# Fitting an antibody Fv to a Streptomyces SH3 domain-containing protein

A surface made mostly of loops rich in glycine and proline offers few large side chains to grip. A binder must work with exposed backbone, scattered aromatic rings and charges that are costly to remove from water. The target here, an SH3 domain-containing protein from an unclassified Streptomyces, presents such loops beside a short stretch of strand.

Target sequence: MTATSAHAVDNRCYITASAANVRAKATTRAVAVGVAYKGWSCAALDYSYPGDTQWAKIRVNRTGVVGWVRGDLLHSPGEGGHTCIPENCPR

Starting Fv: VH: EVQLVQSGAEVKKPGSSVKVSCKASGGIFRNYEISWVRQAPGQGLEWMGGIYPYFDVINYAQKFQGRVTITADESTSTAYMELSSLRSEDTAVYYCARQIKGGPKVTISWGQGTLVTVSS VL: NFMLTQPHSVSESPGKTVTISCTRSSGGKINKALYWYQQRPGSAPTTVIYRANKRASGVPDRFSGSIDSSSNSASLTISGLKTEDEADYYCQSVDLSLAQKVFGGGTKLTVL

The predicted pose of the binder on its target:
């Protein structure tokens, strides 16, 4: 049985994967302009959904790098972050 | 298919609290954000807050901070919204909505609504 | 939070096309995390558009959504209007800096 969460910690945008490429465009074919690591915070700036794959445009707070991160690699507000877990992710 | 079934209508006195339930079926409960939205008679929709159980994230609208508590019970697939210090202007229909993030085809579901009437 | 401004009402004849605007006030750019809801009298809302331009399951293709960055606005367009389209329509977006969901004021569509 799972109790409710009540914490007010500001976890609005952060990297959840071990590492995430921060890319120039919302595609895995785009060059990485930076890398961010698990637990690093960010500011979410925009979203894009090419081929129904969620991408978030972010500014990495630690480095100031701006670019696109695939949505399964971070948590971000609204449509960002983990949109599914492996067992219920679309193919 | 995702279905959201809410608790029944309530009549409350000013100064009391109300707790509305929203039972979800279909899908994996913790993977989806549940938002609470209210609508006063003749008025528009107003977001109150939401809960995303997978991440232990709760966000409250600034207007309701301090008066609203949103919780979830994964074992019963039920979300709750409790509004305290009720006033007559809190008379409204309260909706839960399950907001799907990601995926190529997404059905976003709304509960049937719960009328809360606050009167002396 | 920013505000989302919609016209209070719009009307048009059956078979025609209507566009309902949703304009974000200053304090940031409109983003694609944007939804359109339809609410018929006495009923709960239903989702018609998600992610600015994608139709929810079961929504006819005469409903479409778009974003115009230059005017910082989103639009819901309904072509081939039917009397059953008469409803209130709400846009909803996300304030990314505050993690707040924001609804527009709503638009009453009359089909006459």
């Amino acid at each position: 049985m799972t109790a409710t969460s009540a914490h007010a910690v500001d976890n609005r945008c952060y990297i959840t994967a071990s590492a995430a490429n921060v890319r120039a465009k919302a595609t895995t074919r785009a060059v990485a302009v930076g890398v961010a690591y698990k637990g690093w915070s960010c500011a979410a700036l925009d979203y894009s959904y090419p081929g129904d794959t969620q991408w978030a445009k972010i500014r990495v707070n630690r480095t100031g790098v701006v670019g696109w991160v695939r949505g399964d690699l971070l948590h971000s507000p609204g449509e960002g972050g983990h949109t599914c877990i492996p067992e219920n992710c679309p193919r | 298919e995702v279905q959201l079934v809410q608790s029944g209508a309530e009549v409350k006195k000013p100064g009391s609290s109300v707790k509305v339930s929203c039972k979800a079926s279909g899908g994996i409960f913790r993977n989806y954000e549940i938002s609470w939205v209210r609508q006063a008679p003749g008025q528009g929709l107003e977001w109150m807050g939401g809960i995303y159980p997978y991440f232990d994230v709760i966000n409250y609208a600034q207007k309701f901070q301090g008066r609203v508590t949103i919780t979830a019970d994964e074992s019963t697939s039920t979300a709750y919204m409790e509004l305290s210090s009720l006033r007559s202007e809190d008379t409204a229909v309260y909706y839960c909505a399950r907001q799907i993030k990601g995926g190529p085809k997404v059905t976003i579901s709304w509960g049937q609504g719960t009328l809360v009437t606050v009167s002396s | 939070n920013f505000m989302l401004t919609q016209p209070h009402s719009v009307s048009e004849s059956p078979g025609k096309t209507v566009t309902i605007s949703c304009t974000r006030s200053s304090g940031g750019k409109i983003n694609k995390a944007l939804y359109w809801y339809q609410q018929r009298p006495g009923s709960a809302p239903t989702t018609v558009i998600y992610r600015a331009n994608k139709r929810a399951s079961g929504v006819p293709d005469r409903f479409s959504g778009s974003i115009d960055s230059s005017s910082n606005s989103a639009s819901l367009t309904i072509s081939g209007l039917k009397t059953e389209d008469e409803a209130d329509y709400y846009c909803q977006s996300v304030d990314l800096s505050l993690a707040q969901k924001v609804f527009g004021g709503g638009t009453k569509l009359t089909v006459l």

All structures and outcomes here are computed predictions, untested by experiment. Binder residues carry H: for the heavy chain or L: for the light chain, and target residues have no prefix. Numbering is sequential along each chain.

Each design is made from and compared with the reference, the best design so far. The first reference is the starting Fv.

## L:A33R and L:L96Y

With L:A33R and L:L96Y, the design is expected to be a much weaker binder. In the reference, L:Ala33 of CDR-L1 and L:Leu96 of CDR-L3 both rest on Tyr47, and the leucine also covers Ala44 and Leu45. Larger side chains may crowd this strand, but the variant has no reliable pose, and neither edit can be blamed alone.

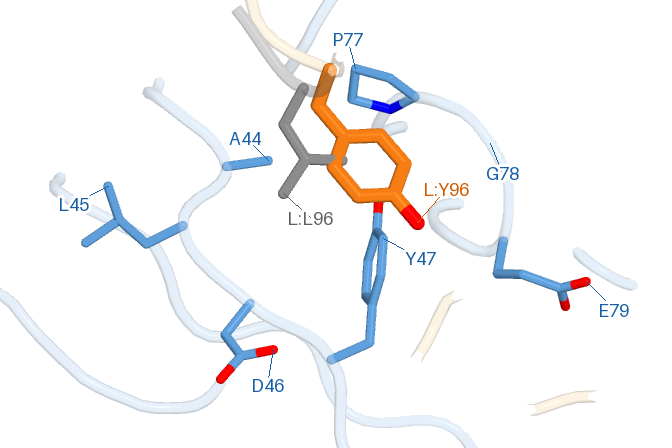
L:L96Y laid onto the reference pose, with the old side chain gray, the new one orange and target residues, including Ala44, Leu45 and Tyr47, blue. Throughout, dashed lines are the polar contacts of just the one model drawn; the text counts only contacts that most of the models share.

## H:G103W

H:G103W leaves the modelled interaction about as strong as before. This CDR-H3 glycine only grazes Asp52, and the tryptophan only grazes Thr83 and Asn88. Although H:Lys101 gains a hydrogen bond to the Glu79 backbone, the indole apparently buries too little surface to matter. The edit is not kept.

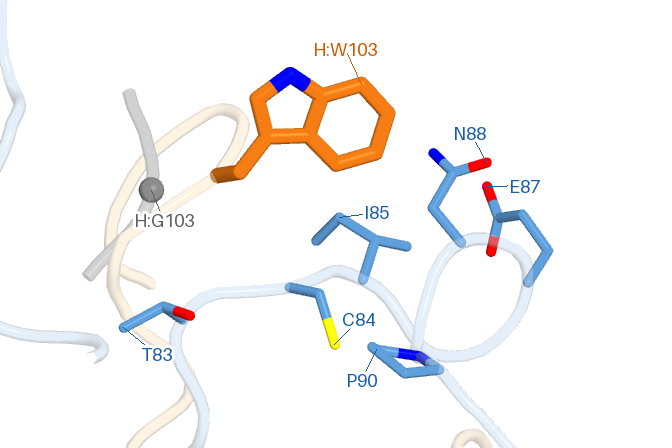
H:G103W with Thr83, Cys84 and Asn88.

## H:F55L, H:K101N and L:A99W

Combining H:F55L, H:K101N and L:A99W gives a far poorer predicted binder. Before editing, H:Phe55 lies against His75 and His82, H:Lys101 hydrogen-bonds to the Gly78 backbone, and L:Ala99 fits against Arg12 and Pro77. Tryptophan may be too large for the alanine's place, but the new complex is too uncertain to confirm this.

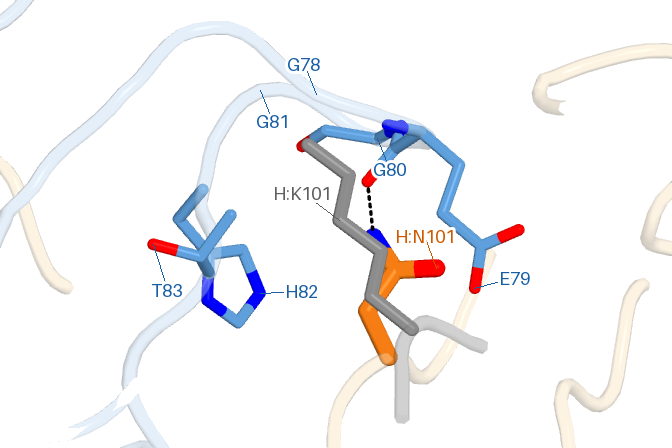
H:K101N with the target loop from Gly78 to Thr83.

## H:F55Y, H:D56N and H:K101N

The design carrying H:F55Y, H:D56N and H:K101N is a comparable predicted binder and is not retained. In CDR-H2, tyrosine keeps both histidine contacts and adds Thr16 and Gly81, while the backbone hydrogen bond from H:Asp56 to His7 disappears. H:Asn101 scarcely reaches the target. Gains and losses may cancel, and H:K101N alone seems unlikely to explain the preceding result.

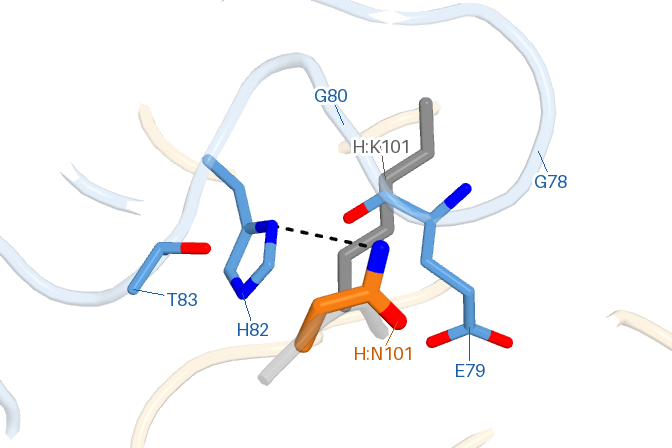
H:K101N near Glu79, Gly80 and His82.

## H:Y52F and L:S97R

After H:Y52F and L:S97R, the modelled interaction is essentially unchanged, so the reference stands. H:Phe52 meets Ile85, where the tyrosine has no stable partner. L:Arg97 preserves the serine's hydrogen bond to Arg12, plausibly because that bond uses the binder's backbone.

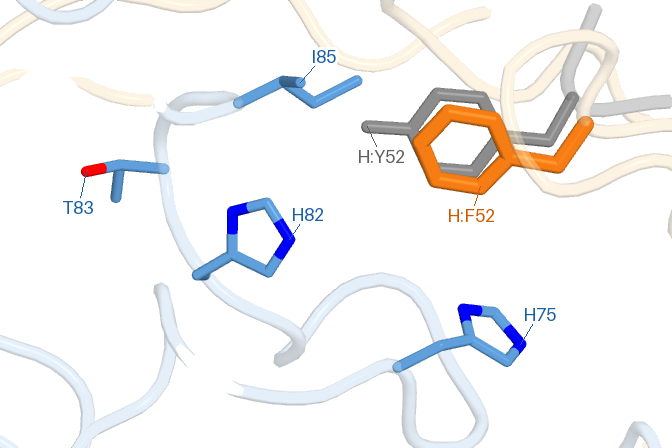
H:Y52F with His75, His82 and Ile85.

## H:G103L, L:K54Y and L:L96K

The modelled interaction gets much weaker with H:G103L, L:K54Y and L:L96K. The glycine makes little contact, but replacing L:Lys54 in CDR-L2 removes the charge that pairs with Asp52, and L:Lys96 brings a charge where leucine covers the strand. Either could be costly, though no dependable pose is available to separate them.

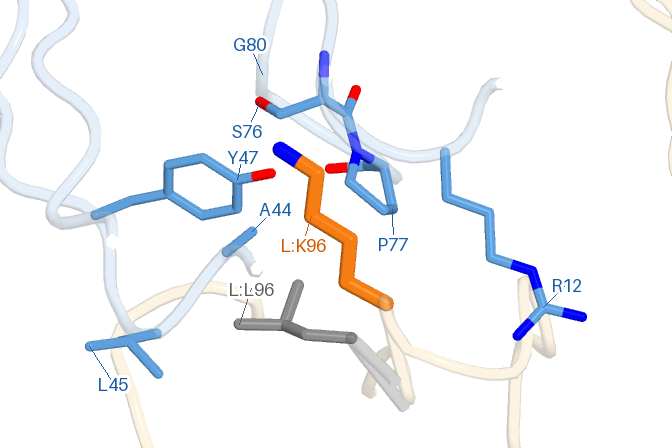
L:L96K overlaid on the reference pose beside Ala44, Leu45 and Tyr47.

## H:Y54E and L:L96I

H:Y54E with L:L96I yields a poorer predicted binder. H:Tyr54 leans on Ile85, whereas glutamate, ill suited to a hydrocarbon neighbour, finds no lasting contact. L:Ile96 keeps Ala44 and Tyr47 but loses Leu45. The pose also moves, bringing H:Ile100 onto Pro90 and taking H:Asn31 off Ile85, so the cost may be spread across both chains.

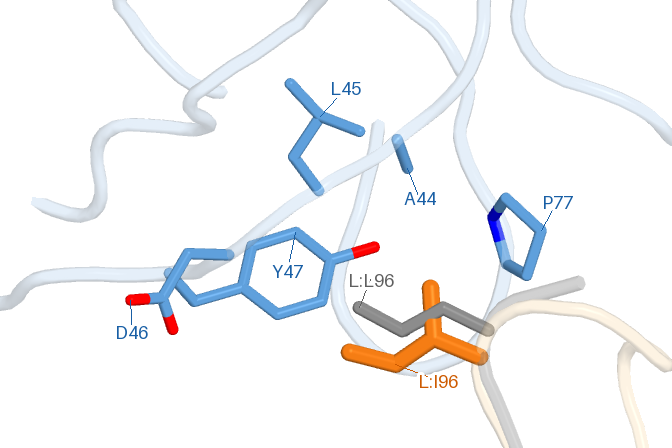
L:L96I against Ala44, Leu45 and Tyr47.

## H:K101F

On its own, H:K101F is expected to give an equally strong binder. Phenylalanine cannot make the lysine's hydrogen bond to the Gly78 backbone, yet it still lies along Gly78 and Glu79. This suggests that nonpolar contact can serve at this position. The reference keeps lysine.

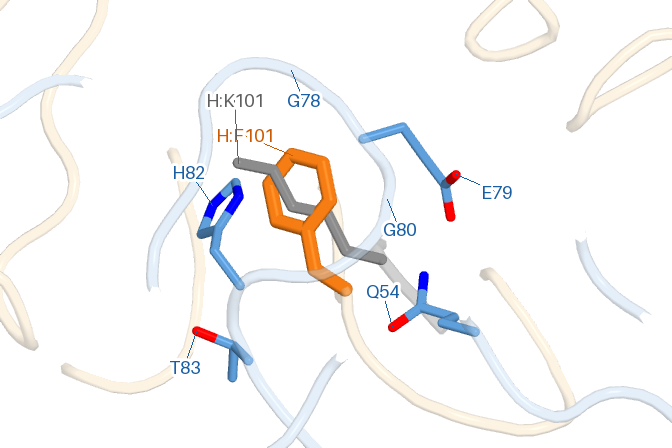
H:K101F alongside Gly78 and Glu79.

## H:F55K, L:A33W and L:L98R

A far poorer predicted binder results from H:F55K, L:A33W and L:L98R. The edits replace the ring against His75 and His82 with a charge, greatly enlarge the alanine on Tyr47, and put arginine where L:Leu98 brushes Arg12. Crowding and charge repulsion are both plausible, but the Fv cannot be placed with confidence.

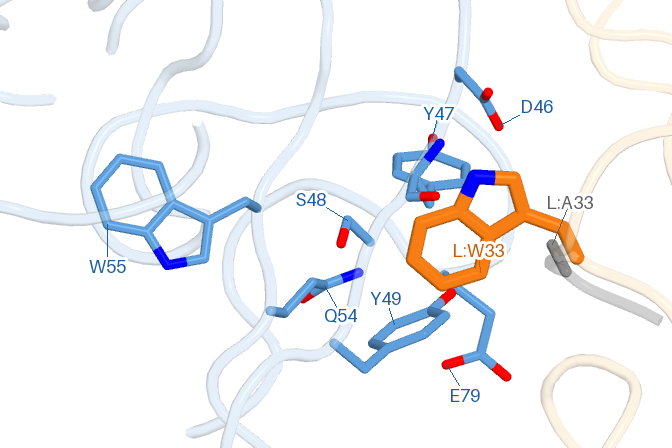
L:A33W superimposed on the reference pose near Tyr47, Tyr49 and Glu79.

## H:F55Y

H:F55Y alone makes little difference to the strength of the modelled interaction. The ring stays on His75 and His82, reaches Thr16 and gains a hydrogen bond to His82 as the pose adjusts. A new hydrogen bond often just replaces one to water, which may explain the even result. The edit is not carried forward.

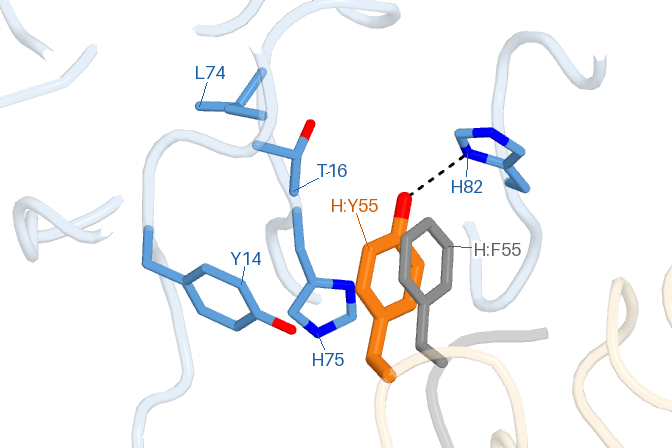
H:F55Y among Thr16, His75 and His82.

## H:E33D, H:G102Y and H:P104R

With H:E33D, H:G102Y and H:P104R, the design is expected to be a stronger binder and becomes the reference. In CDR-H3, a glycine and a proline that hardly meet the target give way to H:Tyr102 against Cys84 and H:Arg104 against Asp52. The arginine's charge suits that acid, although no salt bridge appears. Neither H:Glu33 nor H:Asp33 holds a steady contact here.

The pose shifts: H:Lys101 gains hydrogen bonds to Gln54 and the Glu79 backbone, L:Val94 reaches Pro77, and H:Asn31 leaves Ile85. Closer engagement of CDR-H3 is a likely explanation, but the edits share the credit.

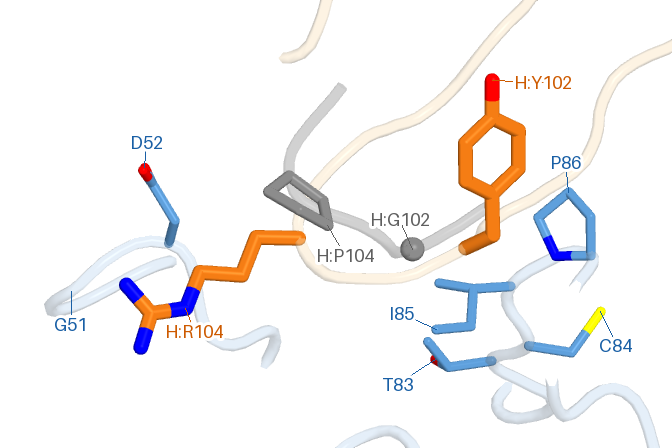
H:G102Y and H:P104R near Asp52 and Cys84, with the old binder laid onto the new pose.

## H:Y52N, L:L96I and L:S97Y

H:Y52N, L:L96I and L:S97Y make the modelled interaction much weaker. H:Asn52 retains the contact with His75 that tyrosine now makes, and L:Ile96 still covers the strand. L:Tyr97, however, loses the backbone hydrogen bond to Arg12, and the altered pose separates L:Ala33 from Tyr47 and L:Val94 from Pro77. The light chain seems to be unseated, although the earlier tolerance of L:Arg97 argues against size alone as the cause.

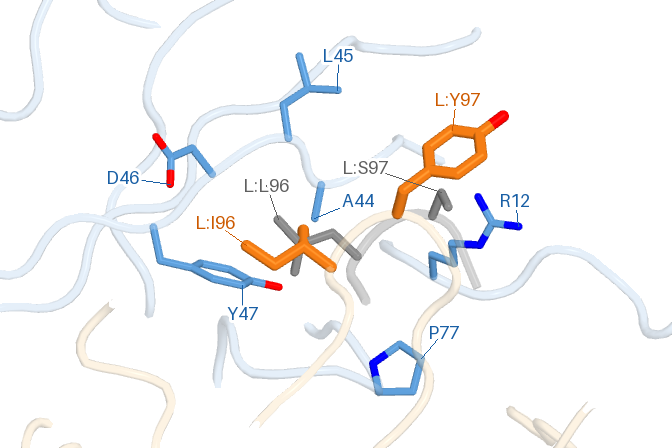
L:L96I and L:S97Y with Arg12, Tyr47 and Pro77.

## H:F55Y, H:Q99R and L:N31K

Together, H:F55Y, H:Q99R and L:N31K produce a far poorer predicted binder. H:Gln99 sits at the fringe of Gly78 and Glu79, and L:Asn31 at that of Asp46 and Tyr47. Since H:F55Y is neutral in the earlier reference, suspicion falls on the long cationic side chains, despite the nearby acids. No trustworthy pose emerges to test this.

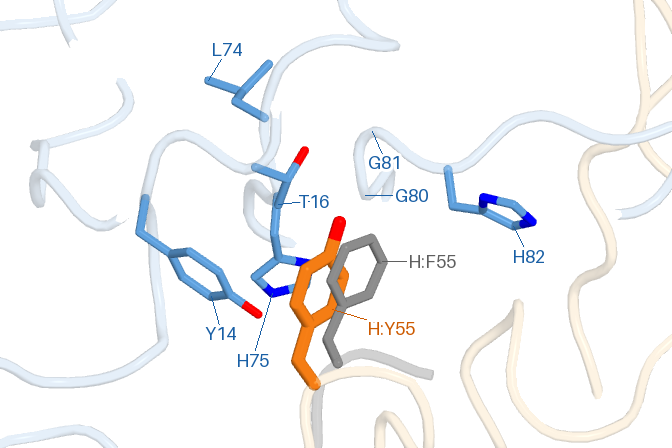
H:F55Y placed on the reference pose near Tyr14, Thr16 and His75.

## H:Y54Q, L:K54M and L:L96W

The design with H:Y54Q, L:K54M and L:L96W is expected to be a much weaker binder. It gives up a ring that now rests on His82 and the salt bridge to Asp52, and it puts a bulky indole in the leucine's place. Its pose is unresolved, so the share of each edit is unknown.

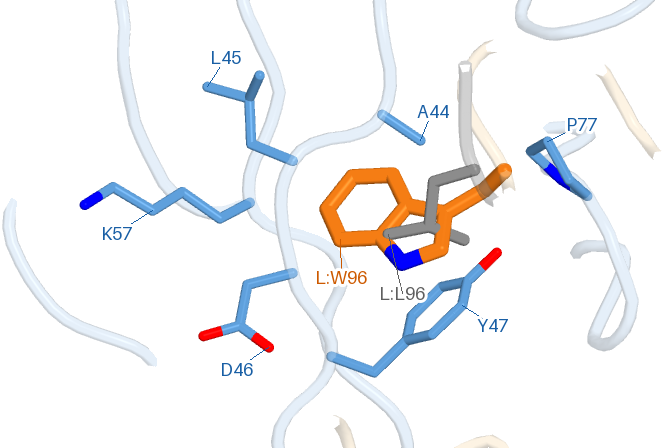
L:L96W overlaid on the reference pose along Ala44 to Tyr47.

## L:N31I

The single edit L:N31I gives a better predicted binder and is carried forward. Like asparagine, isoleucine only skims Asp46 and Tyr47, so its own contacts do not explain the gain. Elsewhere, L:Leu96 reaches Pro77 and H:Lys101 hydrogen-bonds to the Gly81 backbone, which suggests an indirect effect on how the Fv sits.

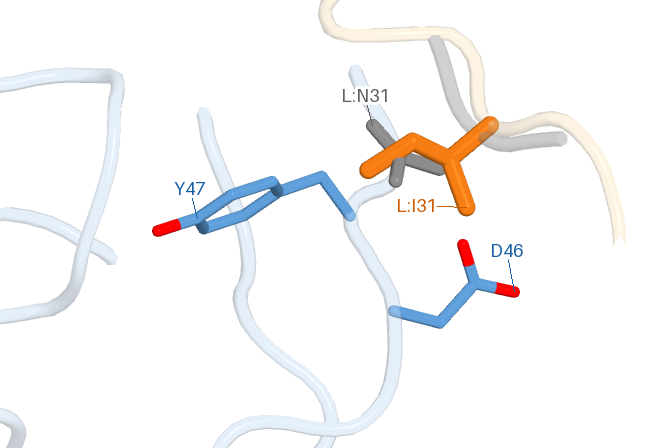
L:N31I beside Asp46 and Tyr47.

## H:D33F

With H:D33F, the modelled interaction holds about level, and aspartate stays. In the current reference, this CDR-H1 residue touches Gly80 and hydrogen-bonds to its backbone, whereas phenylalanine has no stable contact. Hydrogen bonds to Tyr14 and Gly81 also lapse, perhaps offset by a new one from H:Gln99 to the Gly78 backbone and by H:Lys101 settling against Gly81.

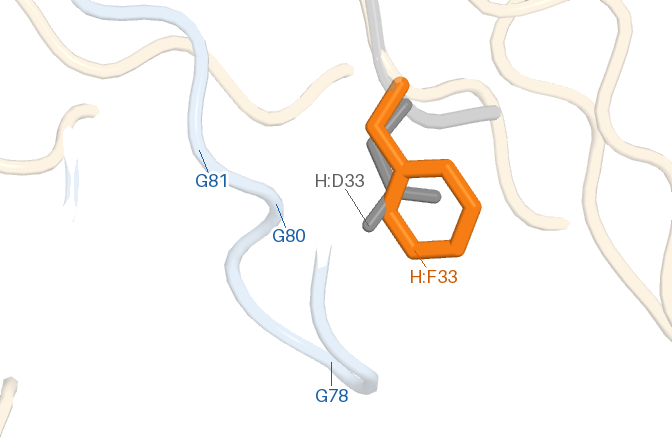
H:D33F with Gly78, Gly80 and Gly81.

## H:P53L and H:F55T

The modelled interaction gets stronger with H:P53L and H:F55T, and both edits are kept. Neither H:Pro53 nor H:Leu53 steadily contacts the target. H:Phe55 lies on Thr16 and His75 and bonds to Tyr14 through its backbone, while the smaller threonine both touches His75 and hydrogen-bonds to it.

Nearby, H:Val57 meets Tyr14, H:Tyr52 bonds to the Gly78 backbone, and H:Asn31 trades a backbone hydrogen bond with His82 for a side-chain one. Some contact with Gly80 and Gly81 is lost. CDR-H2 appears to fit more closely, through either edit or both.

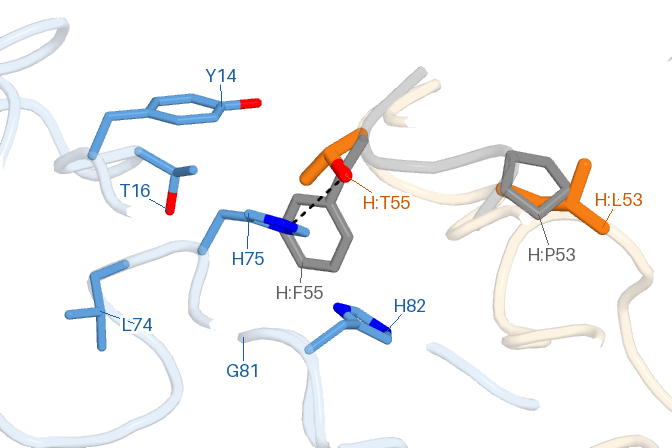
H:F55T and H:P53L with Tyr14, His75 and His82.

## The retained edits together

The best design overall carries H:E33D, H:P53L, H:F55T, H:G102Y, H:P104R and L:N31I. It is a far better predicted binder than the start, and its interface is modelled with confidence.

Final Fv: VH: EVQLVQSGAEVKKPGSSVKVSCKASGGIFRNYDISWVRQAPGQGLEWMGGIYLYTDVINYAQKFQGRVTITADESTSTAYMELSSLRSEDTAVYYCARQIKYGRKVTISWGQGTLVTVSS VL: NFMLTQPHSVSESPGKTVTISCTRSSGGKIIKALYWYQQRPGSAPTTVIYRANKRASGVPDRFSGSIDSSSNSASLTISGLKTEDEADYYCQSVDLSLAQKVFGGGTKLTVL

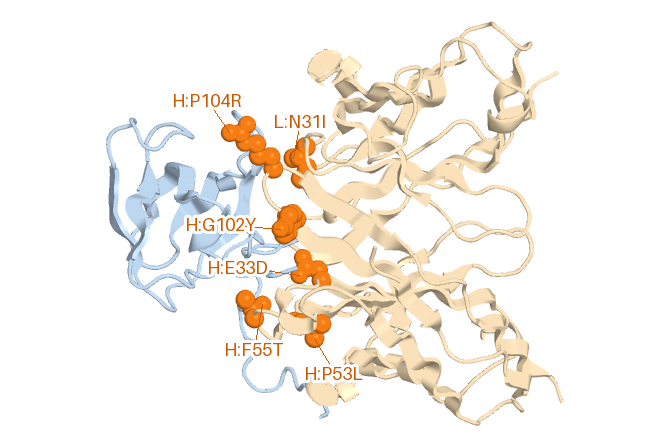
The final complex, with the target pale blue, the binder pale orange and side chains that differ from the start as orange spheres.

## What this target asks of a binder

On the light chain, the predictions favor compact nonpolar side chains against the strand: L:Ala33 on Tyr47 and L:Leu96 across Ala44, Leu45 and Tyr47, with isoleucine preferred to asparagine at nearby L:31. L:Ser97 and the small L:Ala99 meet Arg12. The target's acids have polar partners, L:Tyr35 and L:Arg51 for Glu79 and L:Lys54 for Asp52.

On the heavy chain, they favor hydrogen bonds and close packing along the loop from His75 to Cys89. H:Thr55 and H:Asn31 engage the histidines, and H:Tyr52, H:Gln99 and H:Lys101 bond to exposed backbone. The CDR-H3 backbone pairs with Cys84, flanked by aromatic H:Tyr102 on Cys84 and Cys89 and by H:Arg104 on Asp52.

An aromatic ring at H:33, H:101 or H:103 brings no predicted gain. The changes to avoid are replacing L:Leu96 or H:Tyr54, enlarging L:Ala33 or L:Ala99, and removing the charge of L:Lys54. Every design with one of these is a poorer predicted binder, although each appears only in company with other edits.